# Side-chain recognition between a nanobody and an MmcQ/YjbR protein

The target was a bacterial DNA-binding protein of the MmcQ/YjbR family.

Target sequence: MTTREEALAYCLTFPNVYQDAPFHDDNWQLARYKKNKKTFALVYERGGSIWVNVKVAPEWRDFWRQTYEAVIPGWHQNKEHWNTIILDGSVPENDIKRMIAESYDLIVGKAARKTVRKTKKIVQD

Starting nanobody, numbered sequentially rather than by an antibody scheme: QLQLVESGGGLVQAGGSMRLSCAASRNIVNYAMGWHRQAPGKQRELVAKIIFDDPNYADSVKGRFTISRDNTKNTVYLQMNSLKVEDTAVYYCAADSLDVDAKYWGQGTQVTVSS

Folding the sequences together gives this model.
Amino acid sequence: MTTREEALAYCLTFPNVYQDAPFHDDNWQLARYKKNKKTFALVYERGGSIWVNVKVAPEWRDFWRQTYEAVIPGWHQNKEHWNTIILDGSVPENDIKRMIAESYDLIVGKAARKTVRKTKKIVQD
Amino acid sequence: QLQLVESGGGLVQAGGSMRLSCAASRNIVNYAMGWHRQAPGKQRELVAKIIFDDPNYADSVKGRFTISRDNTKNTVYLQMNSLKVEDTAVYYCAADSLDVDAKYWGQGTQVTVSS
């Protein structure tokens, strides 16, 4: 997964979502949840690559950043709760999809309950 | 709720310069900020916007206007140079949230360019 179109197509597979471009150019494309209008992915071009900002649970934030050089603290986002994925080909498609899905789950309120159930399992960083 | 207050408008002669400011009631890091204008009898139009550090301009103002933001002061600026009579309008500050689909407007500030 390296293109804007691939990232957006996956974002739009989730229930009750819409794509929004509230800015005057086609670069910034937002994936939002219809029921609360919250954003779970921002897809844009920077530095010749597609970048995706995703919300992240605190227990997974540093794991993704440590696993991939192309996963950095959320660019112009709250760095405690957001990561940026640089789609330069170095991050496996399945892990990109997982990070997008985890962001969606947080926006709809699912991940908070999963986090509570898994706290002891995640200690191994 | 985000509140926006514009200032710096007034009367200026053609060819002159003016700087508008927009003060926000809270942190604007997660907002796309913009300036719109509405001339008498016309529809409101986008003049300039800034997403993080990436400005964009309407063709009618490119090279004359500069949008900037200071996130530490929660303030957005519009530097207007080489002003023309057709730039006469009420200028509105706008904010589009990146986190949620919500848009906020200021009350506007009048800019009048005299020949």

All structures and binding effects described here were computed, and they would need confirmation by experiment.

## CDR3 and the target's basic and nonpolar residues

The first mutant carried p.Val100Ile. In the starting binder, which served as the template, Val100 lay against target Lys37 and Lys38, and its backbone hydrogen-bonded to target Arg32. The edit appeared inconsequential for predicted binding and was not kept. Isoleucine retained both lysine contacts but not the hydrogen bond, while binder Asp54 gained a salt bridge to target Arg46. Either branched side chain probably suited the lysines' hydrocarbon stems.

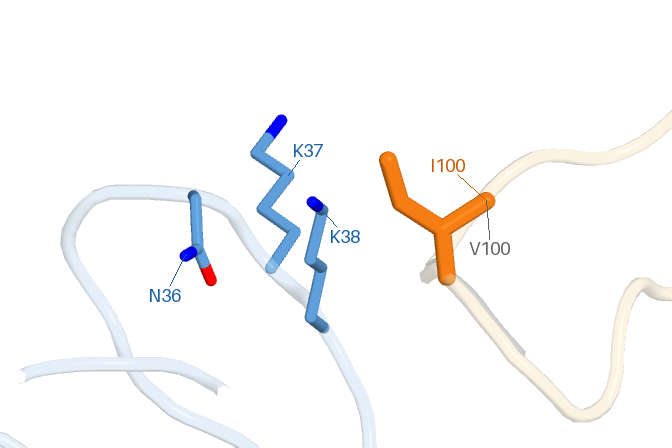
The p.Val100Ile site, with the old side chain in gray, the new one in orange, and target Asn36, Lys37 and Lys38 in blue. In every panel, a dashed line is a polar contact in that particular model; a bond that most other predictions lack is treated as absent in the text.

The edit p.Asp101Pro replaced an aspartate that formed a salt bridge with target Arg32 and hydrogen bonds with target Tyr18 and the Lys37 backbone, close to the like charge of target Asp20. With proline in place, the modelled binder plausibly bound about as well as the template, which stayed. Proline kept only packing against target Arg32 and Lys37, and neighbouring nonpolar contacts shifted. Relief of charge repulsion may have offset the lost polar bonds.

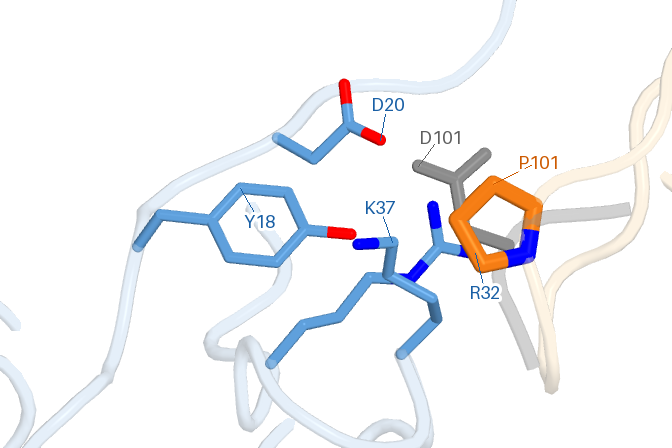
The p.Asp101Pro site with target Tyr18, Asp20, Arg32 and Lys37.

The next mutant combined p.Asp101Ser, at the same site, with p.Leu98Gly. Binder Leu98 had touched target Phe23 and Leu42 and bonded through its backbone to target Thr39. These substitutions greatly reduced predicted affinity. No reliable binding arrangement emerged. Loss of a nonpolar side chain and a looser loop were possible causes, but the two edits could not be separated.

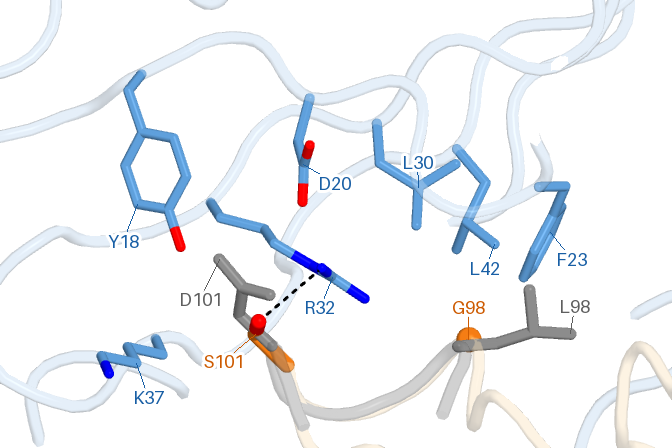
The edits p.Leu98Gly and p.Asp101Ser among target Tyr18, Phe23, Arg32, Lys37 and Leu42.

On its own, p.Leu98Glu put a carboxylate where leucine had met target Phe23 and Leu42. If edited this way, the binder was expected to bind far less strongly. It could not be placed on the target with confidence, perhaps because a charged group is costly to strip of water in largely nonpolar surroundings.

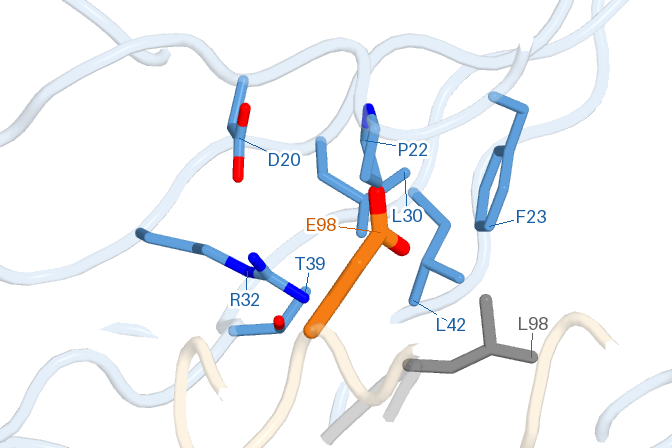
The edit p.Leu98Glu, overlaid on the template's pose near target Phe23, Leu30, Arg32 and Leu42.

The opposite charge, p.Leu98Lys, came with p.Lys49Gln, which replaced a CDR2 lysine that rested on target Phe23 and paired with target Asp25. In this binder, the edits sharply reduced computed binding. The complex was too uncertain to interpret, although a charge at position 98 was again a reasonable suspect.

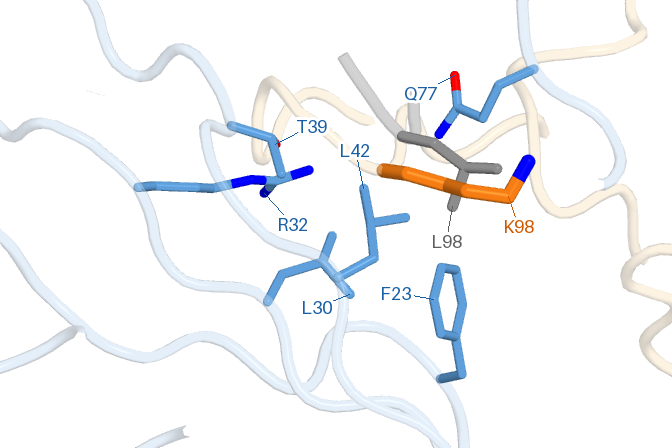
The edit p.Leu98Lys, overlaid on the template's pose near target Phe23, Leu30, Thr39 and Leu42.

## CDR2, the target's aromatic residues and neighbouring CDR3

The edits p.Ile51Trp and p.Phe52Gln altered adjacent residues: Ile51 had contacted target Phe23 and Trp28, and Phe52 target Trp28, Trp75 and His76. The pair appeared detrimental to predicted binding. The binder docked differently, with Trp51 against target Gln77 and Trp82, and Gln52 touching target Lys38 and hydrogen-bonding to target Thr39. Added bulk, added polarity or both may have spoiled the original fit.

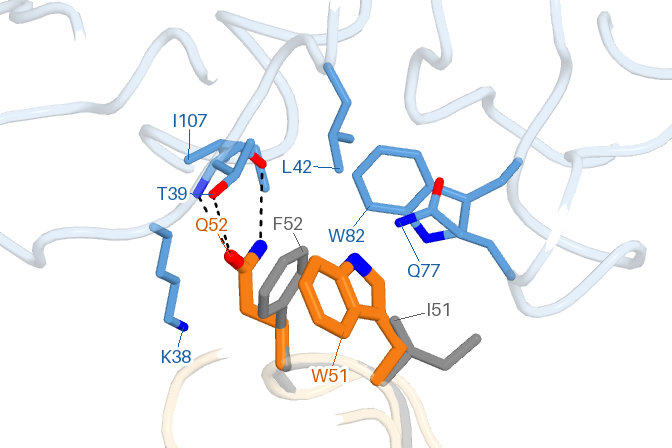
The edits p.Ile51Trp and p.Phe52Gln near target Lys38, Thr39, Gln77 and Trp82, with the template overlaid on the mutant's pose.

Another mutant changed the same aromatic contact through p.Phe52Leu and added p.Ser97Thr, at a CDR3 serine whose backbone bonded to target Arg32. With both in place, the binder was predicted to bind much more weakly. No dependable structure was obtained, so contacts could not show which edit was responsible.

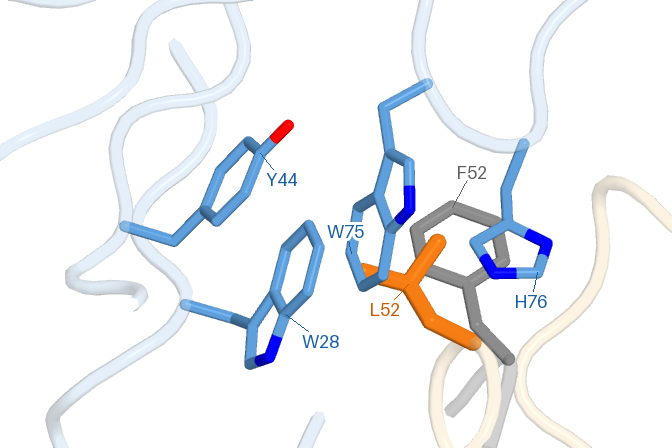
The edit p.Phe52Leu, overlaid on the template's pose beside target Trp28, Tyr44, Trp75 and His76.

The edit p.Ser97Thr was then made alone, adding a methyl group beside that backbone bond. The substitution reduced predicted affinity, though less than the pair had. The bond to target Arg32 survived, but binder Lys49 exchanged its salt bridge with target Asp25 for a hydrogen bond to the backbone of target Pro22. Branching at position 97 may have strained the loop; the exchange itself was not necessarily the cause.

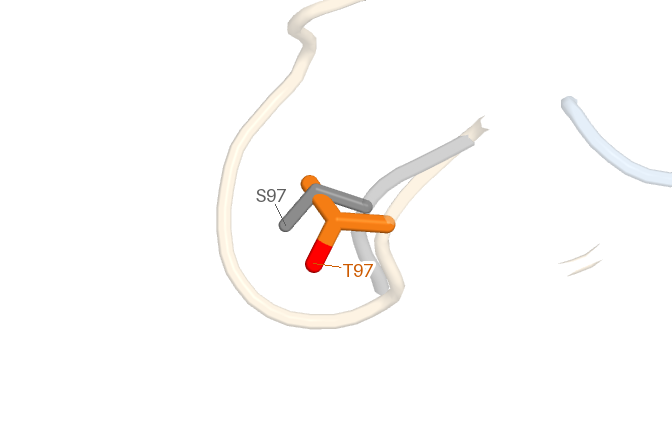
The p.Ser97Thr site, with no target residue near enough to be drawn.

Two conservative edits followed, p.Asp53Glu and p.Val100Ile. Binder Asp53 had only grazed target His76, while Val100 leaned on target Lys37 and Lys38. So edited, the binder was expected to bind about as strongly, and the template was unchanged. Glu53 remained peripheral, and Ile100 kept all of valine's contacts, which suggested room for an extra carbon at both sites.

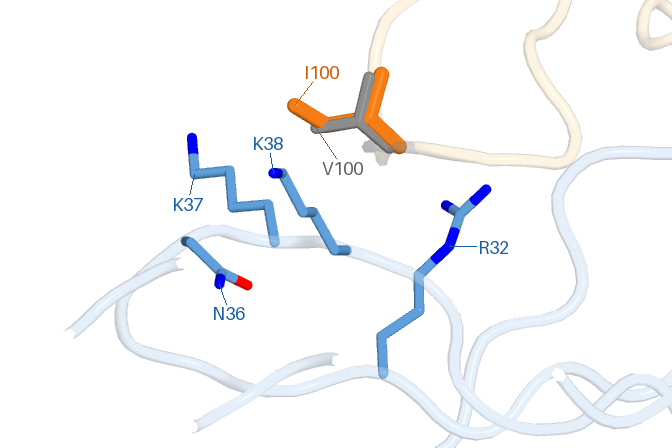
The p.Val100Ile site with target Arg32, Asn36, Lys37 and Lys38.

## CDR3 along target Lys37 to Leu42

The combination of p.Leu98Lys and p.Val100Gly removed both the leucine facing target Phe23 and Leu42 and the valine facing the target lysines. In this binder, it markedly lowered modelled binding. No credible complex formed. Charge in a nonpolar site and the flexibility of glycine could each have contributed.

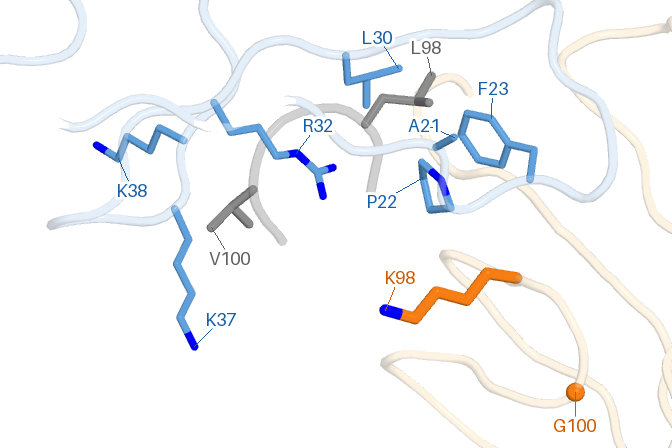
The edits p.Leu98Lys and p.Val100Gly, overlaid on the template's pose near target Phe23, Leu30, Lys37 and Lys38.

Next, p.Ala32Val enlarged a CDR1 alanine that touched target Phe23, and p.Val100Pro replaced the valine beside target Lys37 and Lys38. Together they appeared highly detrimental to predicted binding. The binder's position was left unresolved. Crowding of target Phe23 and a constrained CDR3 backbone were both possible explanations.

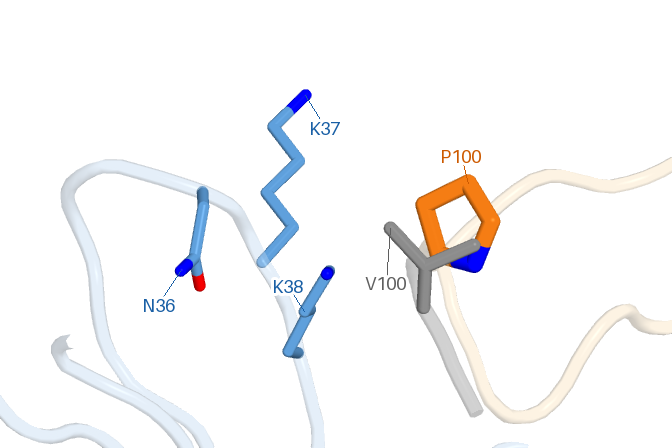
The p.Val100Pro site with target Asn36, Lys37 and Lys38.

The edits p.Leu98Phe and p.Asp99Glu enlarged the residue facing target Phe23 and Leu42 and its neighbour, whose backbone paired with that of target Thr39. With these in place, the modelled binder plausibly bound much as before, and neither was retained. Phe98 preserved leucine's contacts, consistent with a site that accepted different hydrophobic shapes. Glu99 kept the backbone pairing and reached target Trp82. Binder Lys49 lost its salt bridge to target Asp25, so that bridge did not seem indispensable.

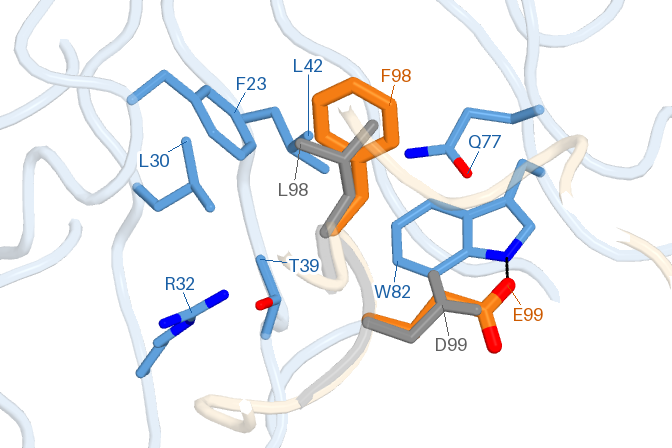
The edits p.Leu98Phe and p.Asp99Glu with target Phe23, Thr39, Leu42 and Trp82.

The single edit p.Leu98Gln offered an uncharged amide to the surface formed by target Phe23 and Leu42. The substitution severely reduced predicted affinity. No trustworthy placement was found, suggesting that polarity was poorly tolerated here even without a charge.

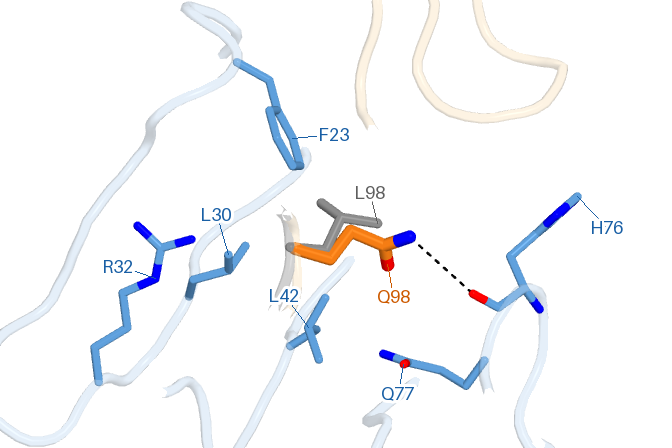
The p.Leu98Gln site with target Phe23, Leu30, Arg32 and Leu42.

The same leucine was replaced through p.Leu98Pro, while p.Lys49Arg conserved the positive charge opposite target Asp25. Given both edits, the binder was expected to bind far less strongly. Its contacts could not be assigned reliably. Proline may have distorted CDR3, although an effect of the bulkier arginine was not excluded.

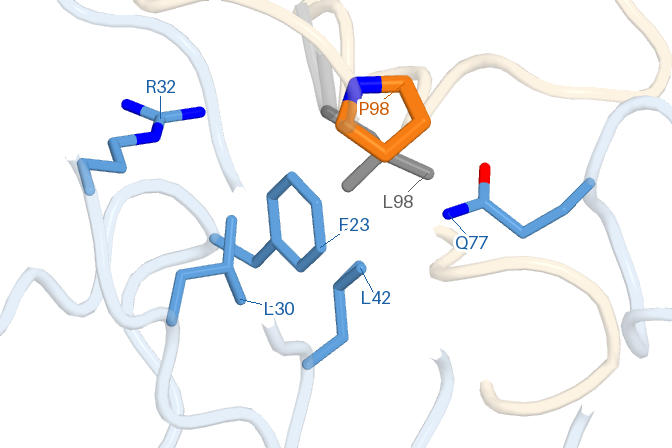
The p.Leu98Pro site with target Phe23, Leu30, Arg32 and Leu42.

The edit p.Asp99Thr put a neutral, branched residue in place of the aspartate whose backbone bonded to target Thr39. In this binder, it greatly boosted predicted binding, and the mutant became the template. Thr99 kept the backbone-to-backbone bond, though not the other bond to target Thr39. Packing shifted elsewhere: binder framework residues His36 and Leu46 met target Phe23, and binder Ala32 reached target Pro22. Meanwhile binder Ile51 and Leu98 left target Phe23, and binder Phe52 left target Trp75.

The local contacts did not explain so large a gain. Threonine favors an extended backbone and sheds water more easily than aspartate, and either property might have helped the loop settle.

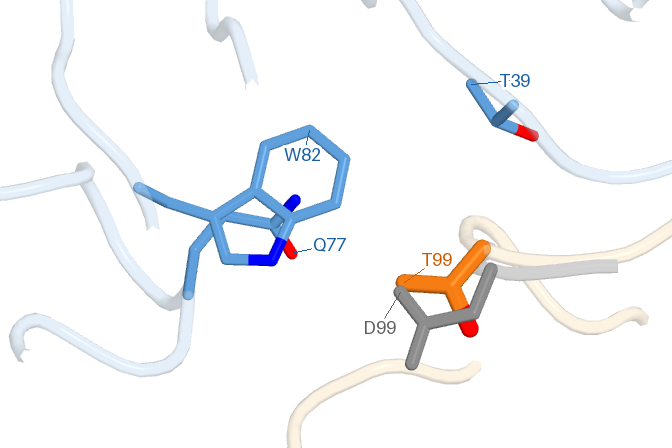
The p.Asp99Thr site with target Thr39, Gln77 and Trp82.

On the Thr99 template, p.Val100Pro alone replaced the valine that touched target Lys37 and Lys38 and bonded to target Arg32. The edit appeared strongly detrimental to computed binding. No well-defined complex remained. Since isoleucine had been tolerated, the likely difficulty was proline's ring, which restricted the backbone within a stretch that paired with the target's own.

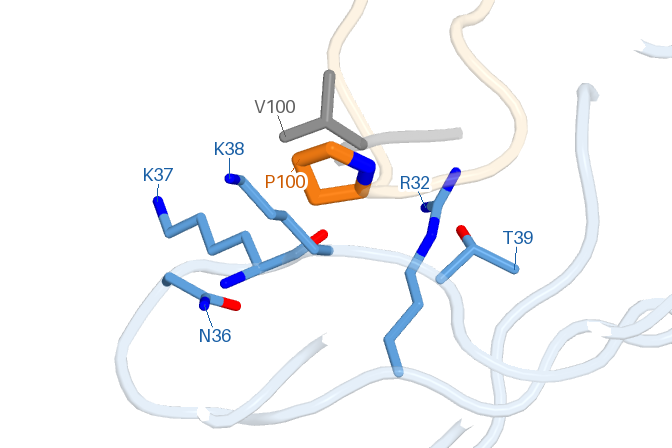
The edit p.Val100Pro, overlaid on the template's pose near target Arg32, Lys37, Lys38 and Thr39.

## The rim around target His76

The edit p.Asn30Asp changed a CDR1 residue that brushed target His76 and Gln77. It came with p.Leu98Ile, at a leucine that now rested on target Pro22. With both in place, the modelled binder plausibly bound as well as the template, which was retained. Asp30 stayed marginal, and binder Lys103 came near the like charge of target Arg32. Ile98 contacted target Leu30 and Leu42, with backbone bonds to target Arg32 and Thr39. Hydrophobic bulk at position 98 seemed to matter more than its exact partners.

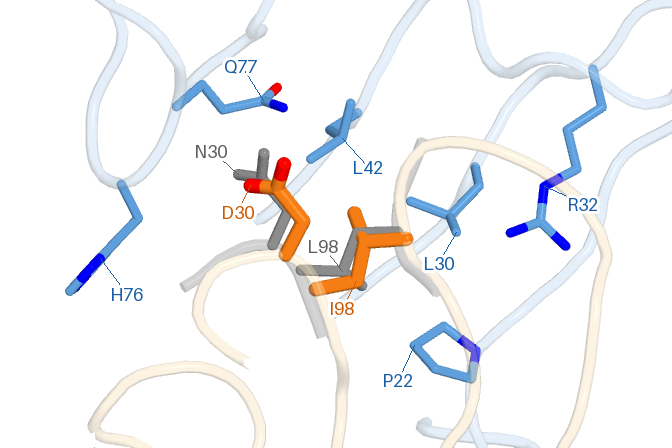
The edits p.Asn30Asp and p.Leu98Ile with target Pro22, Leu30, Leu42, His76 and Gln77.

The edit p.Asn30Arg, at the same rim position, was paired with p.Phe52Ala, which removed a ring lying against target Trp28 and His76. The substitutions enhanced predicted affinity, and both entered the template. Arg30 only skimmed target His76, whereas Ala52 touched target Trp28, Trp75 and His76, and binder Leu98 regained target Leu42. A smaller residue may have let CDR2 approach the aromatic surface more closely, but neither edit was examined alone.

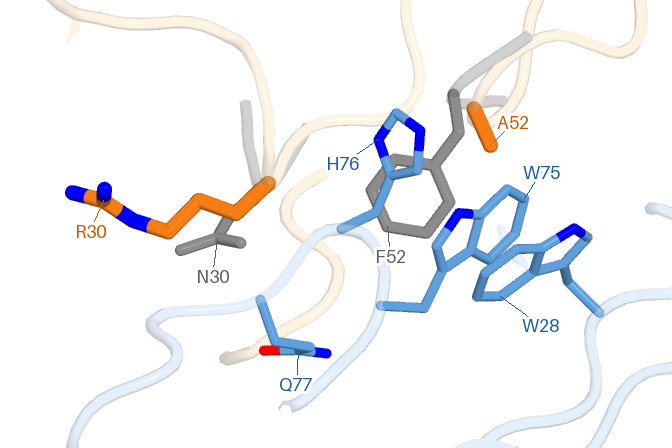
The edits p.Asn30Arg and p.Phe52Ala with target Trp28, Trp75, His76 and Gln77.

## The interface as a whole

The best design carried p.Asn30Arg, p.Phe52Ala and p.Asp99Thr. It had a confidently modelled interface and was predicted to bind far better than the starting nanobody.

Final sequence: QLQLVESGGGLVQAGGSMRLSCAASRNIVRYAMGWHRQAPGKQRELVAKIIADDPNYADSVKGRFTISRDNTKNTVYLQMNSLKVEDTAVYYCAADSLTVDAKYWGQGTQVTVSS

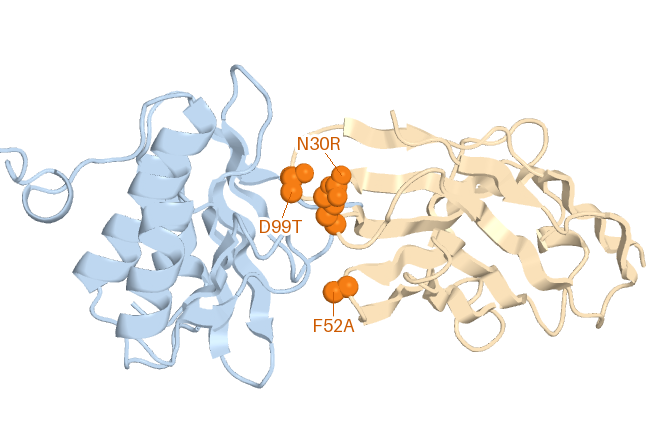
The final complex, with the target in pale blue, the binder in pale orange and the side chains that differ from the start as orange spheres.

The predictions favored a binder that surrounded target Phe23, here with binder Ala32, His36, Leu46, Lys49, Ala94 and Asp96, and ran its CDR3 backbone along target Lys37 to Thr39. In CDR2, Ile51 and Ala52 covered target Trp28, while Lys49 and Asp53 formed salt bridges with target Asp25 and Arg46, respectively. The small residue at position 52 was favored in company with binder Arg30.

Within CDR3, the predictions preferred serine at 97, a sizeable hydrophobic residue at 98, threonine at 99, and valine or isoleucine at 100. Position 101 tolerated proline despite the aspartate's polar bonds. The clearest things to avoid were polar or charged side chains at 98, proline at 100 and threonine at 97. Glycine at 98 or 100, proline at 98, and larger residues at 32 or 51 were disfavored too, but were seen only alongside other edits.